Engineer: The target is a phage-associated protein from Fusobacteriales.

Target sequence: MLKYDALDIAKYIIRWCDKNKLRITNLQLQKILFFIQKESIRKRGYGIFSNRIEAWQYGPVVPDVFYQFAGFGAMKLVLYEDLFSDVSPKDIIDDQSKEIIEGILREYIHVSPWDLVAKSHVSNGAWANSISMGEKYPITDQDISYEILKGL

Starting minibinder: MDIFKDKIEEVIFKYADEDYTVKELRQEQKELREILEEYFKSTKDKKDRKEIKRMLKIADFLEEELDELEEEEEEEQ

Here is the predicted structure of the unmutated complex.
């Protein structure tokens, strides 16, 4: 099973947005990464990236990605070449994974950041159960699998 | 490190609404820069210092973006 670094997925997402003349913020990116992971588990039985997801107050977050882009604050994300140089996501992401990523992007890229937060706060879902254990508690692939099995 | 991460998060989520003015975005960037500069002075960890410098470089690039957005707002008035 091929799993990626979530940062490589994030760079692919930002480049896809650029190609389509779309904008994405760090908050949107975090929620979209969660839904990509969920869709990968739903379709294939395993997640697309290996990085930890945490339950934060405002929904699921991949901290490794969040802090990479934290300097942007609320502004749109831009892959400045001097700062994000080292890996071409296009060269390493397989076609099935790209289909999952792009499917989720088409579904959610026009959804407001706060509506995305609301969609990630499903009662009795993976986020809700993990946040009840404590702020920043992990959301595992198994937690997401249980959310899927519940029809959530 | 954790205390500065908490401060960064608070600023980002304080400004998590959609319809920001350029003035509000400049205020957010000012608050983030202040946190990053304070952290840079307080840490001796080389990995942390490198990451802080990277974030400050993002802030420098964003100054140009903010100037462009400000020009667009003035033209639409």

Analyst: All structures and outcomes here are computed predictions about the interface, not measurements.

Engineer: The first mutant is I12L+R54I. Binder I12 rests on target F66 and A70, while R54 touches target Q68 and F84 and hydrogen-bonds to the Q68 backbone. Would it be a stronger or weaker candidate?

Analyst: Weaker, by prediction. L12 adds target G73, but I54 only grazes target L83. Losing the arginine's contacts may be the cost, though neither swap is tested alone.

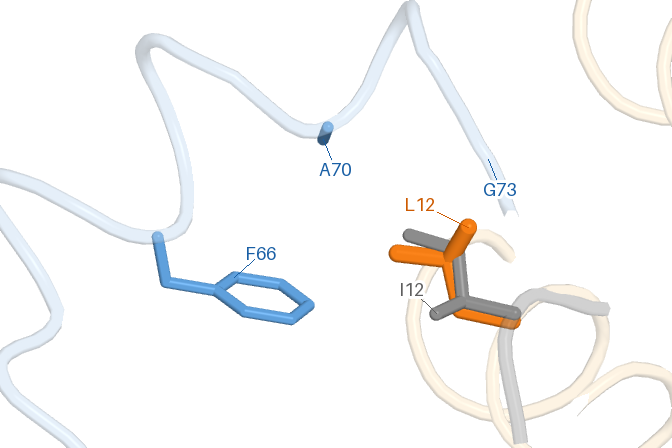
I12L beside target F66, A70 and G73, with the old side chain gray, the new one orange and target residues blue. Each close-up shows one of several predicted models, with close polar atoms joined by dashes; the text counts only contacts that most of the models share.

Engineer: Binder A16, in a loop, touches target W114 and hydrogen-bonds to it through the backbone. Could I12V+A16F, which also shortens the residue against target F66 and A70, cost some grip?

Analyst: No, the predicted grip tightens, and this becomes the parent sequence. V12 keeps target F66, while F16 reaches target L27, Y58, P113, W114 and V117. The ring probably fills a hydrophobic patch too large for alanine.

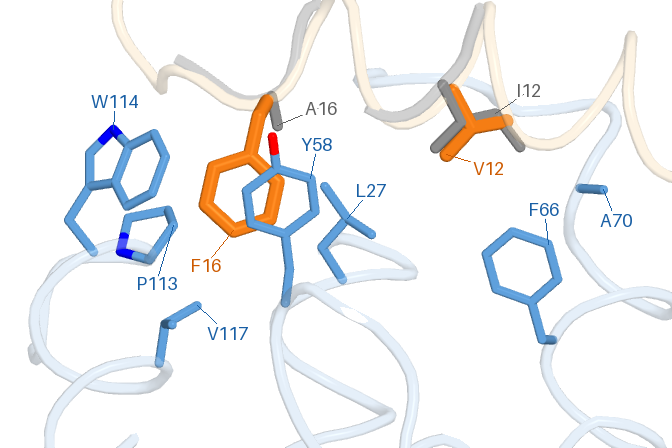
I12V+A16F among target L27, Y58, F66, P113, W114 and V117.

Engineer: Could V12P+E18D boost affinity? V12 sits on target F66, and E18 on target P113.

Analyst: No, predicted binding falls. P12 touches target F66 and G73, but D18 has no lasting partner, and binder E28 loses target G73 and A74. Proline may distort the first helix.

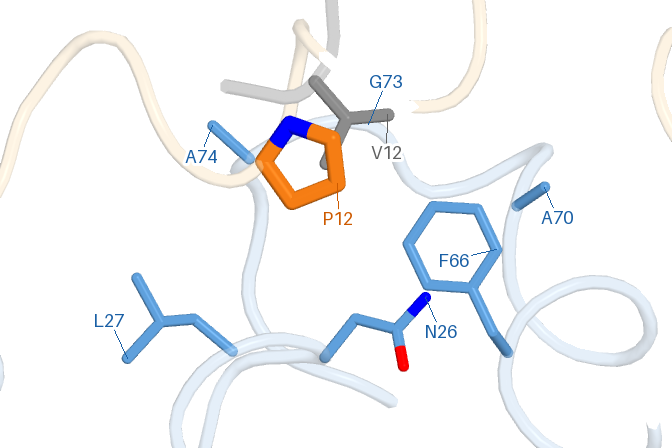
V12P near target F66, A70, G73 and A74.

Engineer: In the third helix, E51 brushes target Y67 and Q68, I58 meets target F72 and L83, and L62 meets target F72 and M75. Is E51S+I58S+L62M stronger or weaker?

Analyst: Weaker, as modelled. S51 makes no stable contact, S58 touches target G71 and F72, and M62 adds target Y80. A small polar serine at 58 plausibly covers this greasy surface poorly.

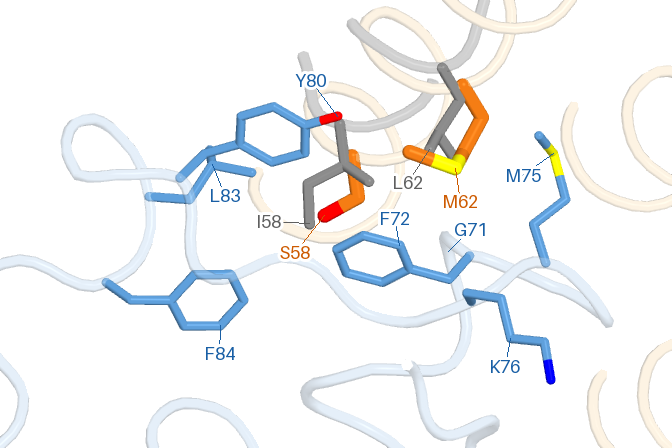
I58S+L62M facing target G71, F72, M75, Y80 and L83.

Engineer: Could R54N+M55V loosen the hold? R54 lies against target Q68 and L83, bonding to the Q68 backbone, and M55 skims target Y67.

Analyst: Yes, the predicted hold loosens greatly. N54 scarcely reaches target L83, and V55 only skims target Y67 and G71. Both mutants that replace R54 lose ground, suggesting its reach and hydrogen bonding matter.

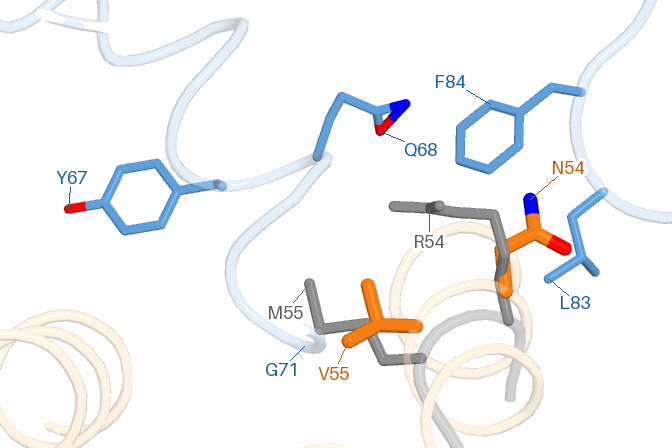
R54N+M55V beside target Y67, Q68, G71 and L83.

Engineer: Could E9L+L25I+L32N improve binding? E9 touches target W56, F66 and Y67, with a hydrogen bond to Y67 and a salt bridge to target K136. L25 meets target M75, and L32 grazes target A70, G71 and G73.

Analyst: No, the prediction is far worse. No reliable bound arrangement emerges, so there are no new contacts to explain it. One guess is that polar N32 unsettles the packing of the binder's helices.

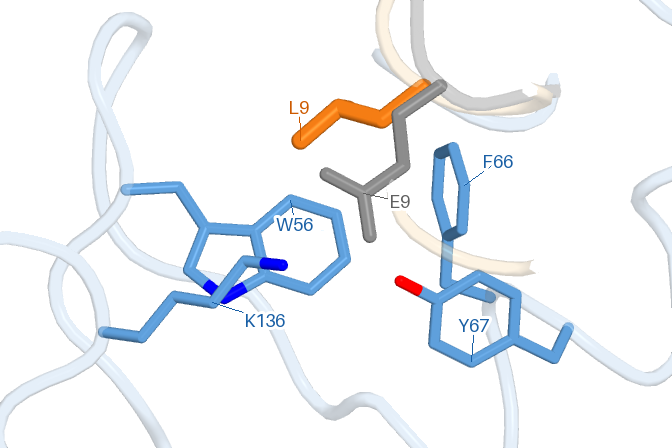
E9L with target W56, F66, Y67 and K136.

Engineer: E9Y+F13E+F61A replaces that same glutamate and two rings: F13, on target L27, W56, Y58 and F66, and F61, on target Y80 and L83. Stronger or weaker?

Analyst: Weaker, the prediction says. Y9 lies against target W56 and K136, E13 keeps only target Y58, and A61 only target Y80. Placing a charge in an aromatic patch while shedding hydrophobic surface probably hurts.

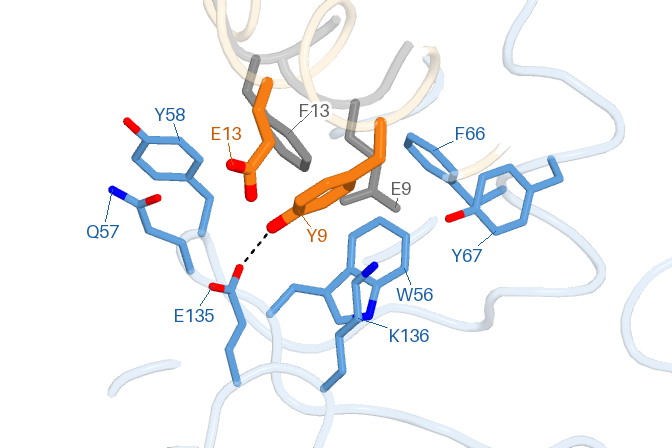
E9Y+F13E near target W56, Y58, F66, Y67 and K136.

Engineer: Could K5Y+E28Q+L62N cost grip? K5 leans on target Y67, E28 touches target G73 and A74 and bonds to the A74 backbone, and L62 covers target F72 and M75.

Analyst: Yes, the modelled grip slackens. Y5 keeps target Y67, Q28 keeps the hydrogen bond but packs less, and N62 trades target F72 for a bond to the target's G71 backbone. These modest changes don't identify a cause.

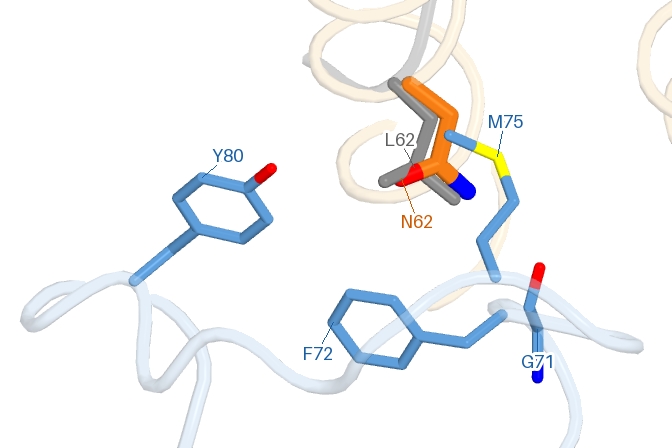
L62N beside target G71, F72, M75 and Y80.

Engineer: Might K5E+E51A+K57Q raise affinity? The lysines touch target Y67 and L83 respectively, and E51 brushes target Y67 and Q68.

Analyst: No, computed binding drops. E5 and Q57 keep their partners, A51 has no settled contact, and binder R54 shifts its hydrogen bonds and stops packing against target Q68. That shift or the lost positive charges could be responsible.

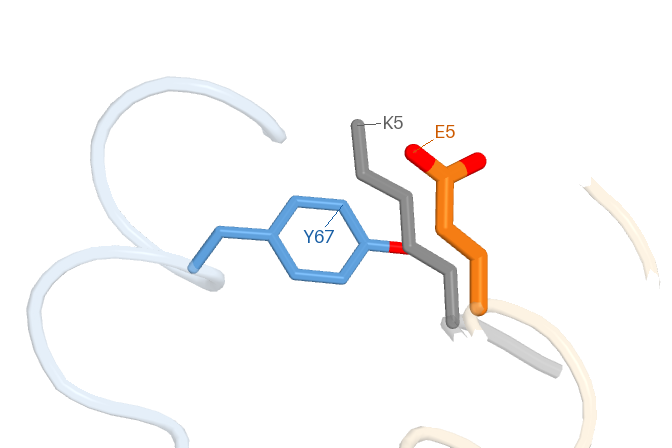
K5E next to target Y67.

Engineer: Would V12M+F16Y+L66E be a stronger or weaker candidate? V12 touches target F66, F16 occupies the patch around target W114, and L66 rests on target M75.

Analyst: Much weaker, by prediction. M12 adds target N26 and G73, but Y16 retains only target L27 and W114, and E66 lets go of target M75. The hydroxyl may fit the patch badly, and glutamate is probably a poor partner for methionine.

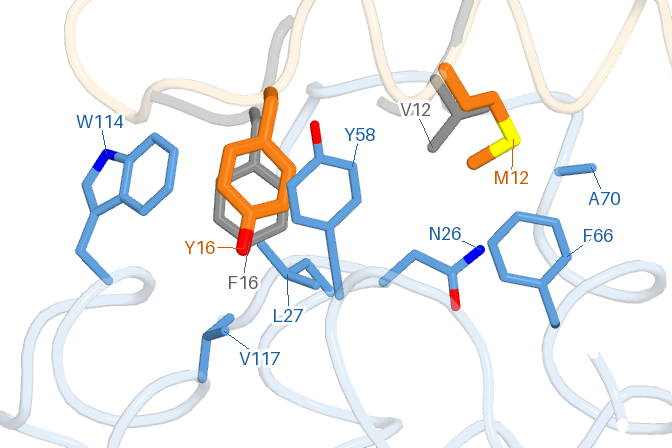
V12M+F16Y among target N26, L27, Y58, F66 and W114.

Engineer: Could E9A+E51L+M55N weaken the grip? E9 has its aromatic neighbours and its bonds to target Y67 and K136. E51 and M55 just skim target Y67, with E51 also near target Q68.

Analyst: No, the predicted grip tightens, making this the parent sequence. A9 still touches target W56 and F66, L51 settles on target Y67 and Q68, and N55 hydrogen-bonds to the backbone of target Y67, A70 and G71. These gains may outweigh the lost salt bridge, though no single swap can be credited.

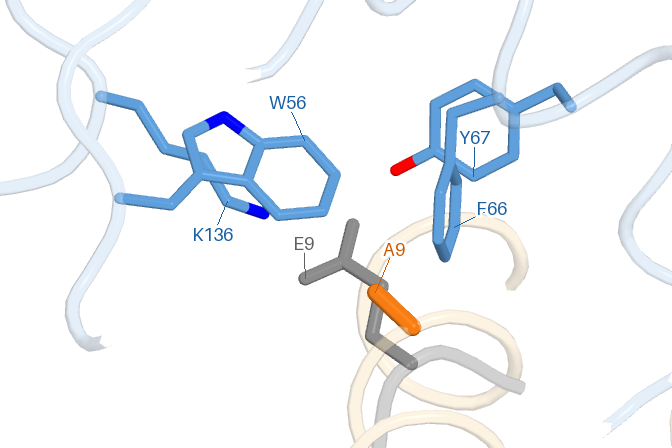
E9A beside target W56, F66, Y67 and K136.

Engineer: Could A9T+Y15A+L62V boost binding? A9 meets target W56 and F66, Y15 grazes target A74, and L62 meets target F72 and M75.

Analyst: No, binding is expected to decline. T9 loses target F66, while A15 and V62 keep the same neighbours. Binder K5 also loses a backbone hydrogen bond to target Y67. Beta-branched threonine and valine may sit less comfortably in these helices.

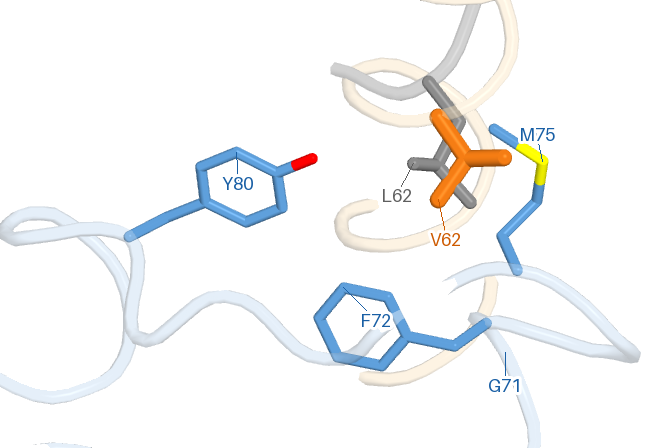
L62V facing target G71, F72, M75 and Y80.

Engineer: Is F13I+F61I+E65L stronger or weaker? F13 contacts target L27, W56, Y58 and F66, F61 contacts target Y80 and L83, and E65 contacts target M75.

Analyst: Neither; it is predicted to be about equivalent, so the parent sequence stays. I13 keeps target W56 and Y58, I61 target Y80, and L65 target M75. Staying hydrophobic may suffice, or L65 may offset the lost ring contacts.

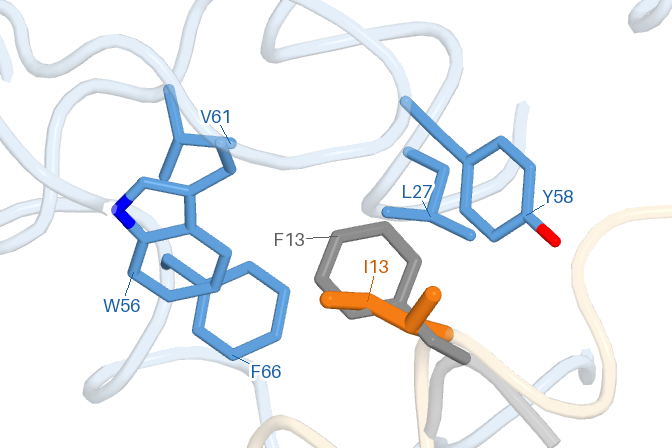
F13I among target L27, W56, Y58, V61 and F66.

Engineer: Could L51F+K57Y+F61V cost some hold? L51 lies on target Y67 and Q68, K57 on target L83, and F61 on target Y80 and L83.

Analyst: Yes, the computed hold loosens. Y57 keeps target L83, but V61 loses it, and F51 loses target Q68. Perhaps a ring fits position 51 less well than leucine, or valine is too small at 61.

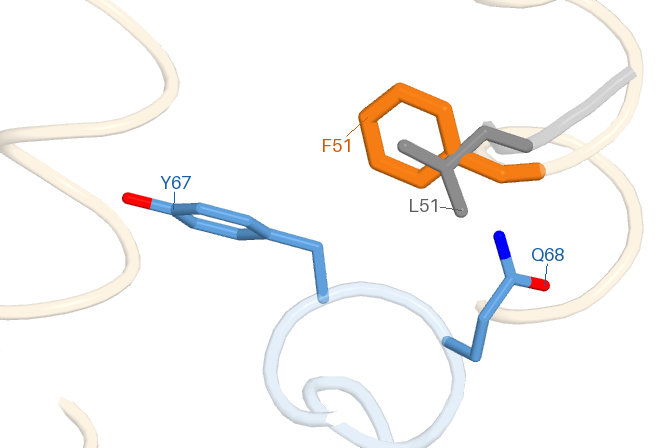
L51F next to target Y67 and Q68.

Engineer: Might D17G+L62N increase affinity? Loop residue D17 hydrogen-bonds to target W114, and L62 covers target F72 and M75.

Analyst: No, predicted binding stays about level, and the parent sequence is kept. G17 only brushes target P113 and W114. N62 keeps target M75 and bonds to the target's G71 backbone, while binder Q29 regains a bond to the target's F72 backbone. Gains and losses plausibly cancel.

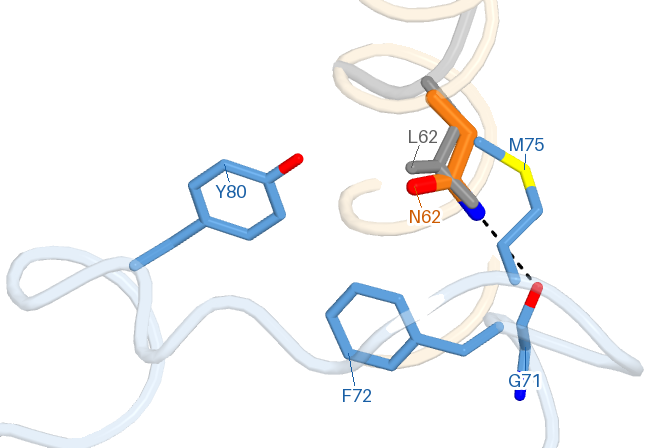
L62N near target G71, F72, M75 and Y80.

Engineer: Would L51A+L66R be stronger or weaker? L51 sits against target Y67 and Q68, and L66 against target M75.

Analyst: Far weaker, as modelled. A51 hardly reaches target Q68, and R66 only grazes target M75. Binder K50 and R54 gain salt bridges to target D86, which apparently cannot replace the leucines' packing.

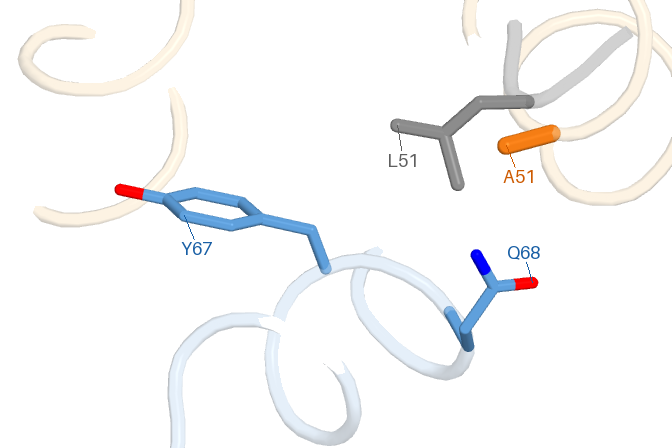
L51A beside target Y67 and Q68.

Engineer: Which design comes out best overall?

Analyst: The one carrying I12V+A16F and E9A+E51L+M55N. It is predicted to bind far better than the start, with a confidently modelled interface.

Its sequence: MDIFKDKIAEVVFKYFDEDYTVKELRQEQKELREILEEYFKSTKDKKDRKLIKRNLKIADFLEEELDELEEEEEEEQ

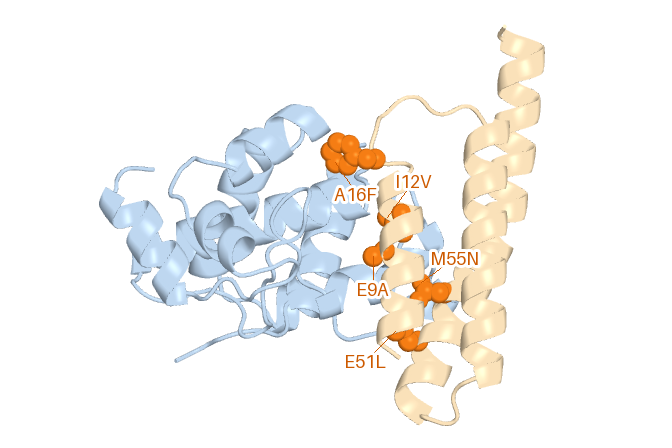
The whole final complex, with the target pale blue, the binder pale orange and side chains that differ from the start as orange spheres.

Engineer: What does this target want from a binder?

Analyst: The predictions favor hydrophobic packing together with hydrogen bonds to exposed target backbone. Because swaps come in groups, each position's role is inferred. The favored binder has phenylalanine at 16 for the patch around target W114, a hydrophobic residue at 13 for target W56 and Y58, and compact A9 and V12 against target F66.

On the third helix, the predictions favor leucine at 51 against target Y67 and Q68, and sizeable hydrophobic residues at 58, 61 and 66 over target F72, Y80 and M75. Binder E28, Q29 and N55 bond to the target backbone between Y67 and A74, while the long R54 reaches target Q68 and L83. Position 62 seems able to take leucine or asparagine.

They disfavor charges at binder positions 13 and 66, proline at 12, tyrosine at 16, and shortened side chains at 51, 54 and 58. Salt bridges appear to be a poor trade for close packing.